Student: The target is a restriction endonuclease from Bradyrhizobium: MAAISGQRIATAFTSGDAAATAHAKGQALEGLLGYVFEKYPGVKLLDRNVVVANGSEEIDLVFWNDRVANGLPFLPNILLFECKNWVHPVGSDAVVYFINKVRSRHLEFGFLIAANGITGDAADLNAAHQQIHNALIADNVKIIVINRQELRGISSTQQLTALIQAKIARIILRGA

The starting nanobody, numbered sequentially along its chain: EVQLVESGGGLVQAGGSLRLSCVASGITLSILYLAWYRQPPGNERDWVATIYRTQKFYADSVKGRFTVSRDNAKNTLYLQMNSLEPEDTATYYCWDLLNEIWGQGTLVTVSS

Predicted structure:
Amino acid sequence: MAAISGQRIATAFTSGDAAATAHAKGQALEGLLGYVFEKYPGVKLLDRNVVVANGSEEIDLVFWNDRVANGLPFLPNILLFECKNWVHPVGSDAVVYFINKVRSRHLEFGFLIAANGITGDAADLNAAHQQIHNALIADNVKIIVINRQELRGISSTQQLTALIQAKIARIILRGA
Amino acid sequence: EVQLVESGGGLVQAGGSLRLSCVASGITLSILYLAWYRQPPGNERDWVATIYRTQKFYADSVKGRFTVSRDNAKNTLYLQMNSLEPEDTATYYCWDLLNEIWGQGTLVTVSS
């Protein structure tokens, strides 16, 4: 178990909120996730803001995961992240675009870090939640959505692991 | 429909204790990721405590003073707050991760 600095989390969101451009807001969130996930044993940032598919796609963060026992052994070796530090919840179109990035790389998991969440109601499986449900059913793709409130509520890798496991269980039990 | 209702807030002197309750309806609490947050006047909501299965997590500012628990038979989440300080003054909310639902909040005022 490694501690995660609550002050680093708060500062990253304060910096992002104060940033003048969407790019700078996104950079603050990406920086935070680099810090947070590298606290795990065996997890290392491979690349950031990767342009692929002849310039038609960008991947915000990619981590390598050695899957060591006290790290994230239940997740695959490649962890792919999309960061949206938008004022409004992330809608269905953006979620589908991210799902396609995950699916086209034959990954089972994708992390969508949406500071203000995604559209719809998880209980009713509507709007963006419906798209996450469809990805599970059609392709066995699990989109793990984490928002600002949830990130501000973690203090250790043990707690973040509990959050991730709870998110996976929610997807399986409720379909999104 | 799923609802969360907080209660137990009030005015208390520094050093005192309160027990907050969050009663759930329309859902069973036993396997949920459940958290208490608080919003001090004029500030953002801050995380206080989380319970998930048998694991409990606390913000540094409340460690050793607050205890989160639940009673599955009563479908109720609790926050026991001891050794209260004026800095604990806030509206306290419960949060259910599974349904992404906040309660309406209960006000706690700690006077010096």

Tutor: All structures and binding outcomes here are computed predictions, not measurements.

Student: Is predicted binding worse or better with L98I?

Tutor: Better, so it becomes the running best. In the binder's CDR3, Leu98 lies against target Arg170 and Arg174, with a backbone hydrogen bond to Arg174. Ile98 trades Arg174 for Ala166, which binder Leu32 now touches too. The branched side chain may fit this stretch of helix more snugly.

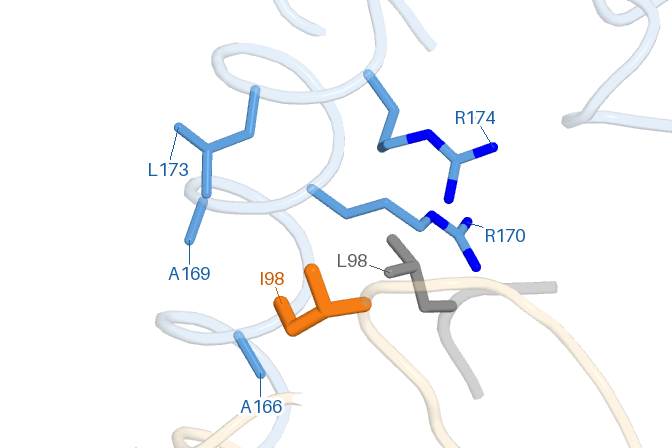
L98I beside target Ala166, Arg170 and Arg174, with the old side chain gray, the new one orange and target residues blue. In every panel, a dashed line is a polar contact in that particular model; some don't hold up in repeat predictions, and the text doesn't count them.

Student: Is the Y52K variant's modelled binding stronger or weaker?

Tutor: Much weaker. In CDR2, lysine keeps tyrosine's contact with target Ala162 and its hydrogen bond to Gln165, so those contacts don't explain the drop. Perhaps a flexible, charged chain is a poor substitute for a ring.

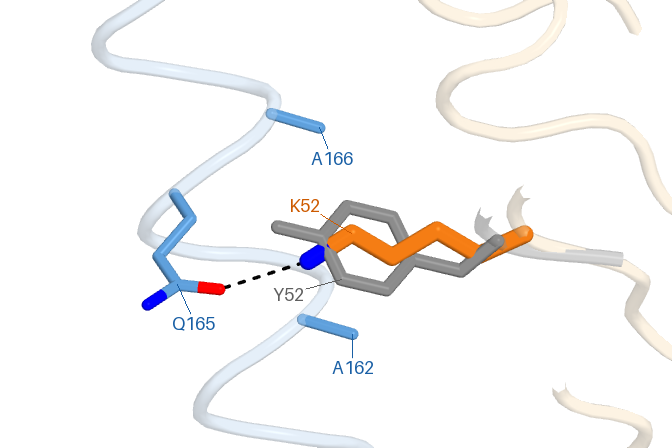
Y52K with target Ala162, Gln165 and Ala166.

Student: Would you expect F57K to improve, impair or maintain binding?

Tutor: Likely impair it greatly. Phe57 in CDR2 rests on target Gln158, Gln159 and Ala162, and with lysine the complex has no reliable placement. A positive charge may be unwelcome on this uncharged patch.

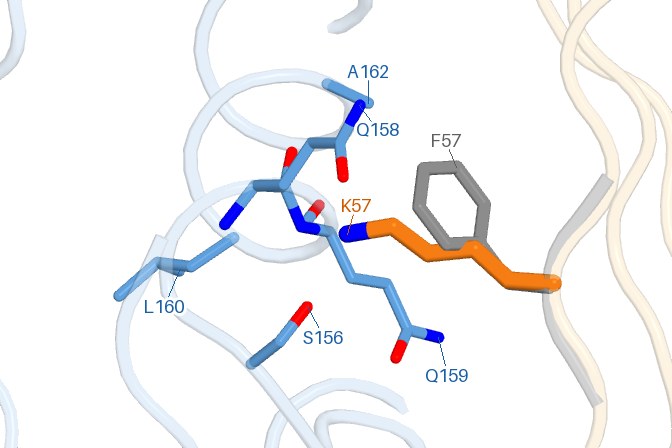
F57K laid onto the earlier pose, by target Gln158, Gln159 and Ala162.

Student: Does L32P/I98L make predicted binding worse or better?

Tutor: Worse. Pro32 in CDR1 loses leucine's contact with target Ala166, while Leu98 moves from Ala166 back to Arg174, keeping Arg170. Undoing the earlier swap may account for this, though proline could also constrain the loop.

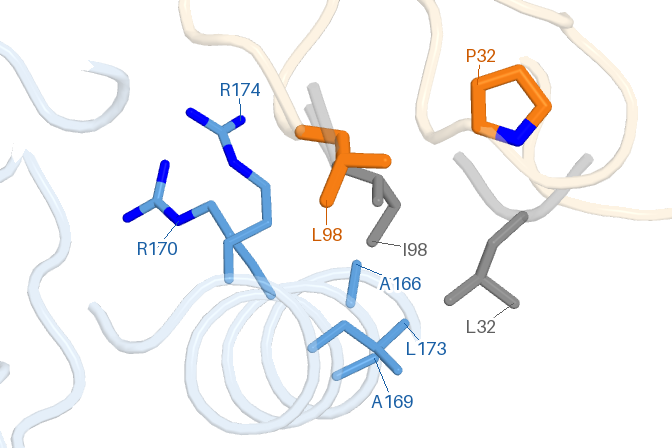
L32P/I98L near target Ala166, Arg170 and Arg174.

Student: Stronger or weaker in the model for Y52L?

Tutor: Far weaker. Tyrosine's contacts with target Ala162 and Gln165 give way to an uncertain pose. Leucine has neither a ring nor a hydroxyl, so hydrophobicity alone seems insufficient here.

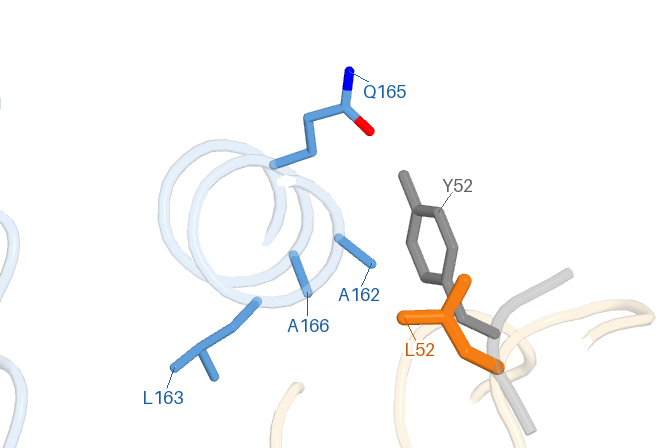
Y52L with target Ala162 and Gln165.

Student: What is your estimate for Y33F/E100R?

Tutor: It likely impairs binding. Tyr33 in CDR1 covers target Ala162, Leu163 and Ala166, and Glu100 in CDR3 forms a salt bridge with Arg170. The variant docks differently: Phe33 meets target Leu46 and Ile78, while Arg100 pairs with target Glu57 near Ser104 and Arg105. Repulsion from Arg170 could drive the move, but neither swap is isolated.

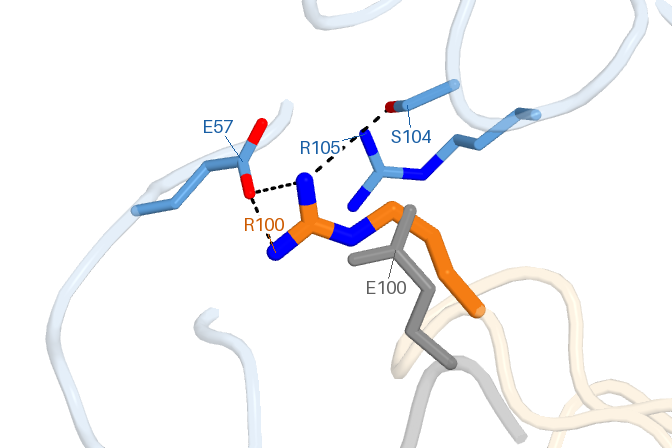
E100R by target Glu57, Ser104 and Arg105, with the old binder laid onto the new pose.

Student: Is computed binding worse or better with L32W?

Tutor: Neither; it is about unchanged, and the running best stays. Tryptophan lacks leucine's steady contact with target Ala166, which suggests that contact contributes little.

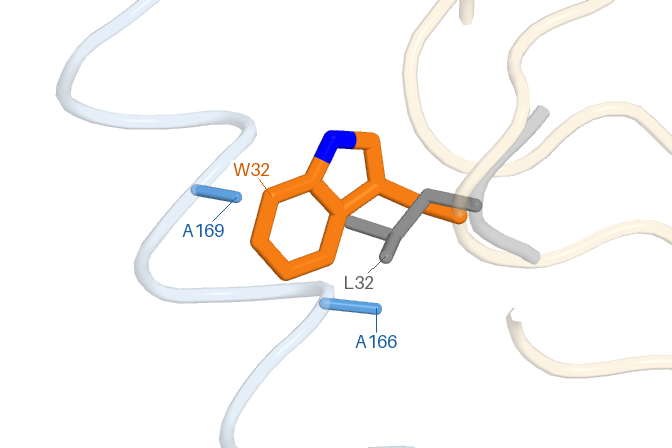
L32W near target Ala166 and Ala169.

Student: Which word fits L97D's predicted binding, stronger or weaker?

Tutor: Weaker, by a lot. Leu97 in CDR3 nestles against target Ala166, Lys167 and Arg170, and aspartate leaves no dependable pose. Lysine and arginine have long hydrocarbon stems, and this position probably needs to cover those rather than pair with their charged tips.

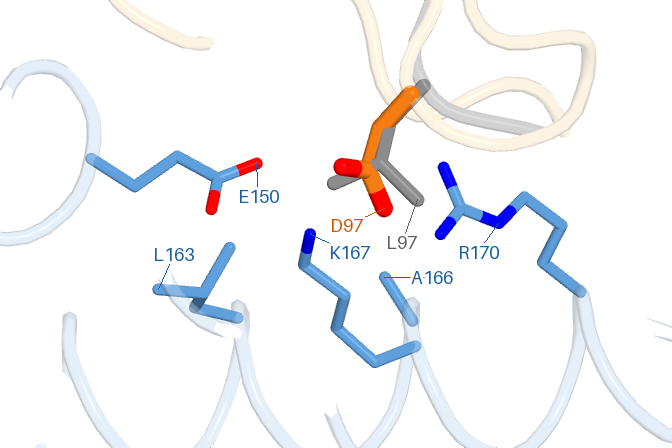
L97D laid onto the earlier pose, among target Ala166, Lys167 and Arg170.

Student: Is Q55H expected to improve, impair or maintain binding?

Tutor: Likely impair it. Gln55 in CDR2 lies against target Gln158, which histidine only grazes. The stiffer ring may not follow that side chain as well.

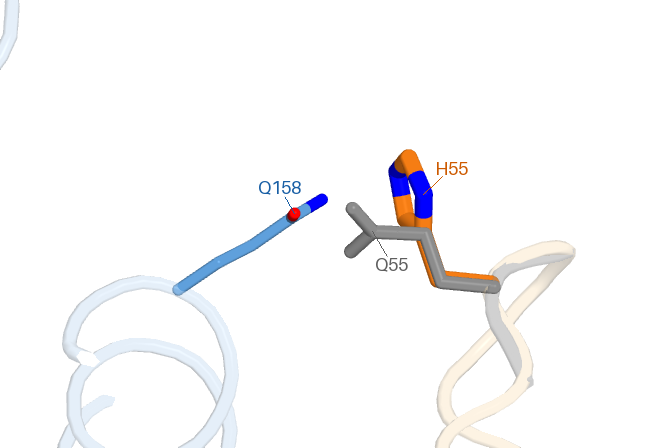
Q55H beside target Gln158.

Student: Worse or better predicted binding with N99Q?

Tutor: Much worse. Asn99 in CDR3 hydrogen-bonds to target Arg174 through both side chain and backbone. Glutamine keeps only the side-chain bond, and binder Leu32 slips off Ala166. The extra methylene may spoil the spacing to Arg174.

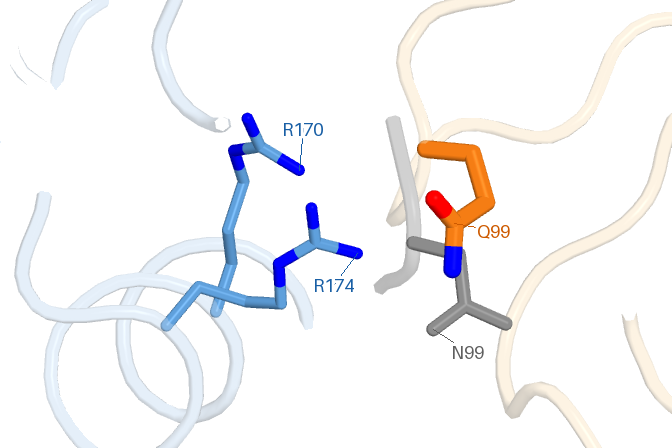
N99Q with target Arg170 and Arg174.

Student: Does I98Q come out stronger or weaker in the model?

Tutor: Neither; about equal, so Ile98 stays. Isoleucine sits against target Ala166 and Arg170, whereas glutamine merely brushes those, Ala169 and Arg174. Close packing here is apparently not essential.

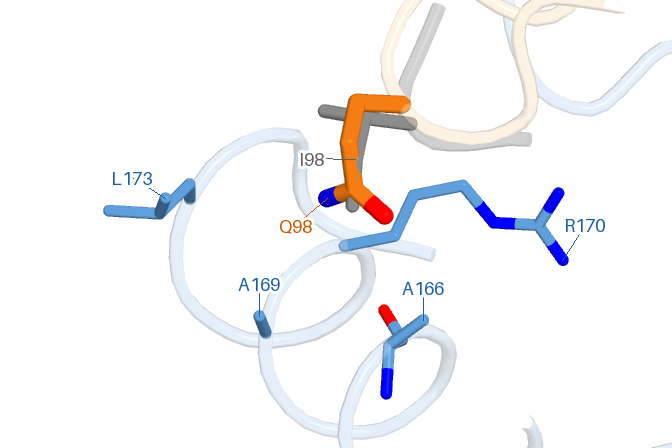
I98Q near target Ala166, Ala169 and Arg170.

Student: Estimate the effect of Y33R/Q55L on binding.

Tutor: It likely impairs it severely. Tyr33's contacts with target Ala162, Leu163 and Ala166 and Gln55's with Gln158 give way to no trustworthy pose. Arginine on a nonpolar patch is a plausible cause, but Leu55 could share the blame.

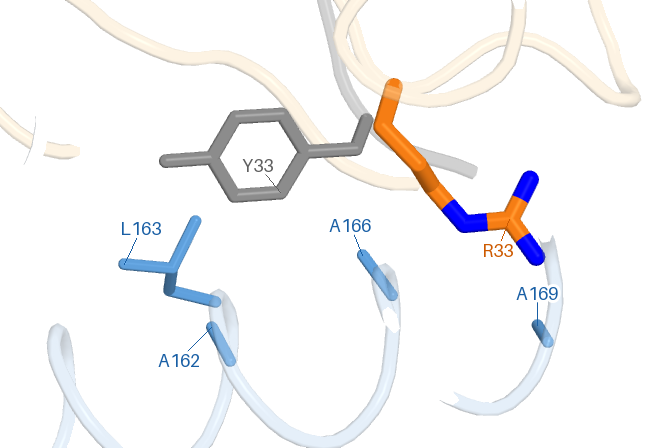
Y33R laid onto the earlier pose, facing target Ala162, Leu163 and Ala166.

Student: Is binding predicted to be worse or better with N99D?

Tutor: Better, and it joins L98I in the running best. Asparagine's hydrogen bonds to target Arg174 become a salt bridge. Aspartate keeps the same short reach and adds a complementary charge, which probably explains the gain.

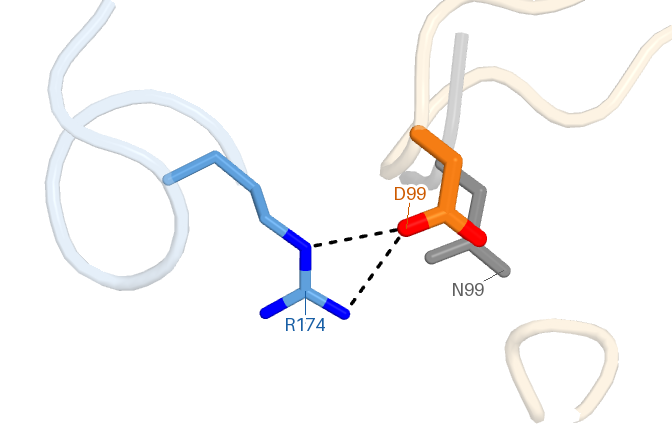
N99D with target Arg174.

Student: Stronger or weaker modelled binding for L32M/E100K?

Tutor: Much weaker. Met32 has no lasting target contact, and the pose shifts. Lys100 leaves target Ala122 and Arg170 for Glu57, Ser104 and Arg105, just as Arg100 did. Since Trp32 lost the Ala166 contact harmlessly, the charge reversal is the likelier cause, though it isn't isolated.

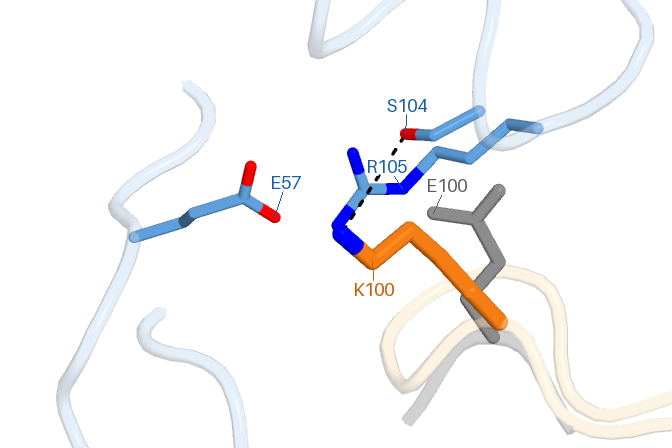
L32M/E100K, showing position 100 by target Glu57, Ser104 and Arg105, with the old binder laid onto the new pose.

Student: Should E100I improve, impair or maintain predicted binding?

Tutor: It likely impairs it badly. Isoleucine cannot replace glutamate's salt bridge to target Arg170, and no convincing pose emerges. This swap comes alone, so it argues that the negative charge matters.

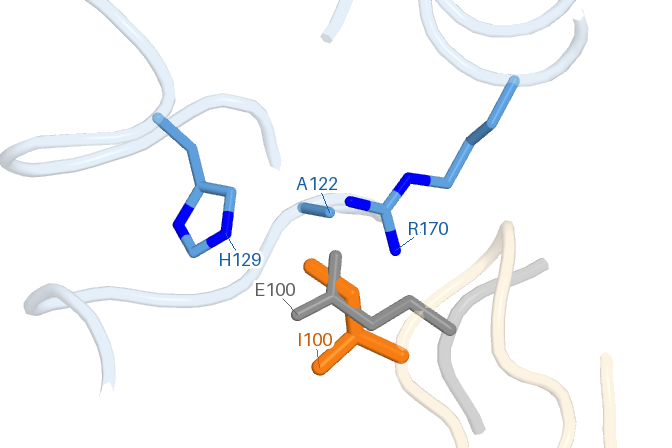
E100I laid onto the earlier pose, near target Ala122, His129 and Arg170.

Student: Is computed binding worse or better with Y52F?

Tutor: Worse. Phenylalanine keeps target Ala162 and adds Ala166, but has no hydroxyl to bond with Gln165. The drop is smaller than with lysine or leucine, suggesting that both ring and hydroxyl contribute.

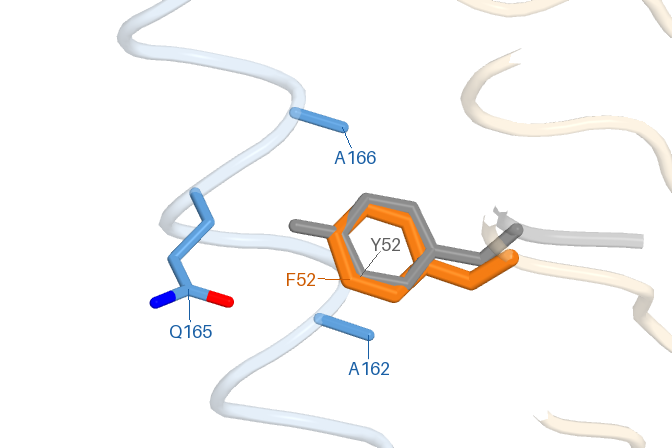
Y52F with target Ala162, Gln165 and Ala166.

Student: And E100D's predicted binding, stronger or weaker?

Tutor: Stronger, so it enters the running best. Aspartate gives up target Ala122 but keeps the salt bridge to Arg170 and also rests against that residue. The shorter acid may hold the arginine more closely.

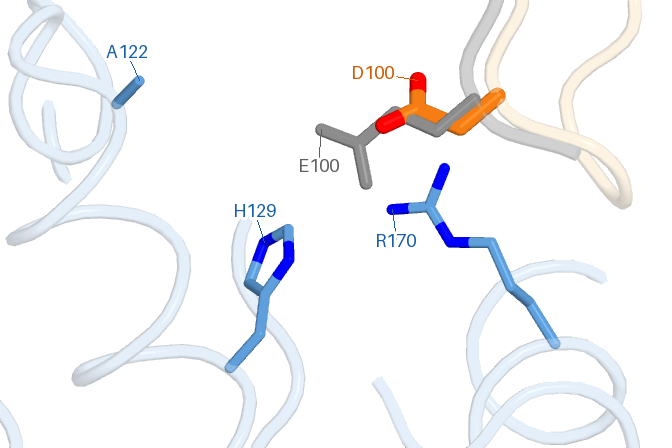
E100D near target Ala122, His129 and Arg170.

Student: Would you expect F57A/I98L to improve, impair or maintain binding?

Tutor: Likely improve it, and both swaps are kept. Ala57 gives up the ring's packing on target Gln158, Gln159 and Ala162, only skimming Ser155 and Gln159. Leu98 adds Arg174 to isoleucine's contacts, by now Ala169 and Arg170. Binder Tyr33 leaves Ala166 and gains a hydrogen bond to Gln159, and framework Tyr37 gains one to the backbone of target Gln149. Binder Tyr52 loses its bond to Gln165, and Leu97 its packing on Arg170. Removing the ring may let the binder settle differently, but neither swap can be credited alone.

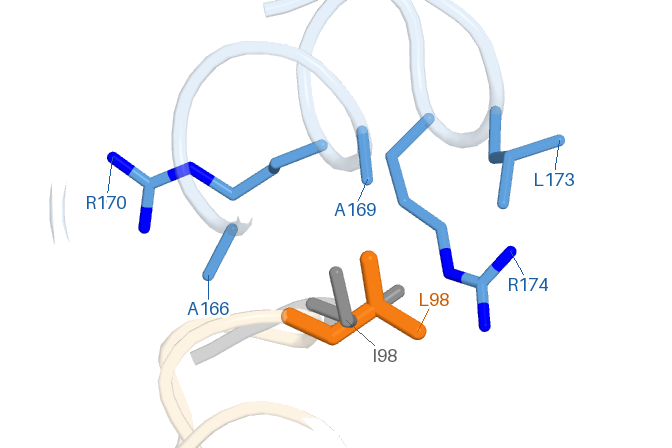
I98L with target Ala169, Arg170 and Arg174.

Student: Which design is best overall?

Tutor: That last variant, predicted to bind far better than the start, with a confidently modelled interface. Position 98 is leucine again, so the net swaps are F57A/N99D/E100D.

Final sequence: EVQLVESGGGLVQAGGSLRLSCVASGITLSILYLAWYRQPPGNERDWVATIYRTQKAYADSVKGRFTVSRDNAKNTLYLQMNSLEPEDTATYYCWDLLDDIWGQGTLVTVSS

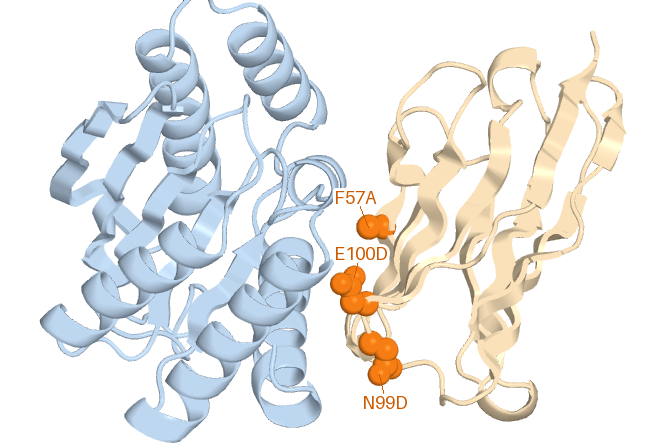
The final complex, with the target pale blue, the binder pale orange and side chains that differ from the start as orange spheres.

Student: What does this target want from a binder?

Tutor: The predictions favor a binder that covers the target's helical face from Gln158 to Arg174. At the basic end, they favor short acids, with binder Asp99 pairing with Arg174 and Asp100 with Arg170. Along the middle they favor nonpolar and aromatic cover: Leu97 on target Leu163, Ala166 and Lys167, and Tyr33 and Tyr52 around Gln159 and Ala162. Binder Gln55 suits target Gln158.

The framework also contributes, with Glu44 and Asp46 pairing with target Arg152 and Trp47 lying over Gly153, Ser155 and Gln159, though no variant tests these. Positions 32 and 98 tolerate some variety, and 57 can be small, at least alongside Leu98.

The predictions disfavor losing the acid at 100, glutamine at 99, aspartate at 97, histidine at 55, lysine at 57, and lysine, leucine or phenylalanine at 52. Both variants that replace Tyr33 also fare poorly, though each carries a second swap.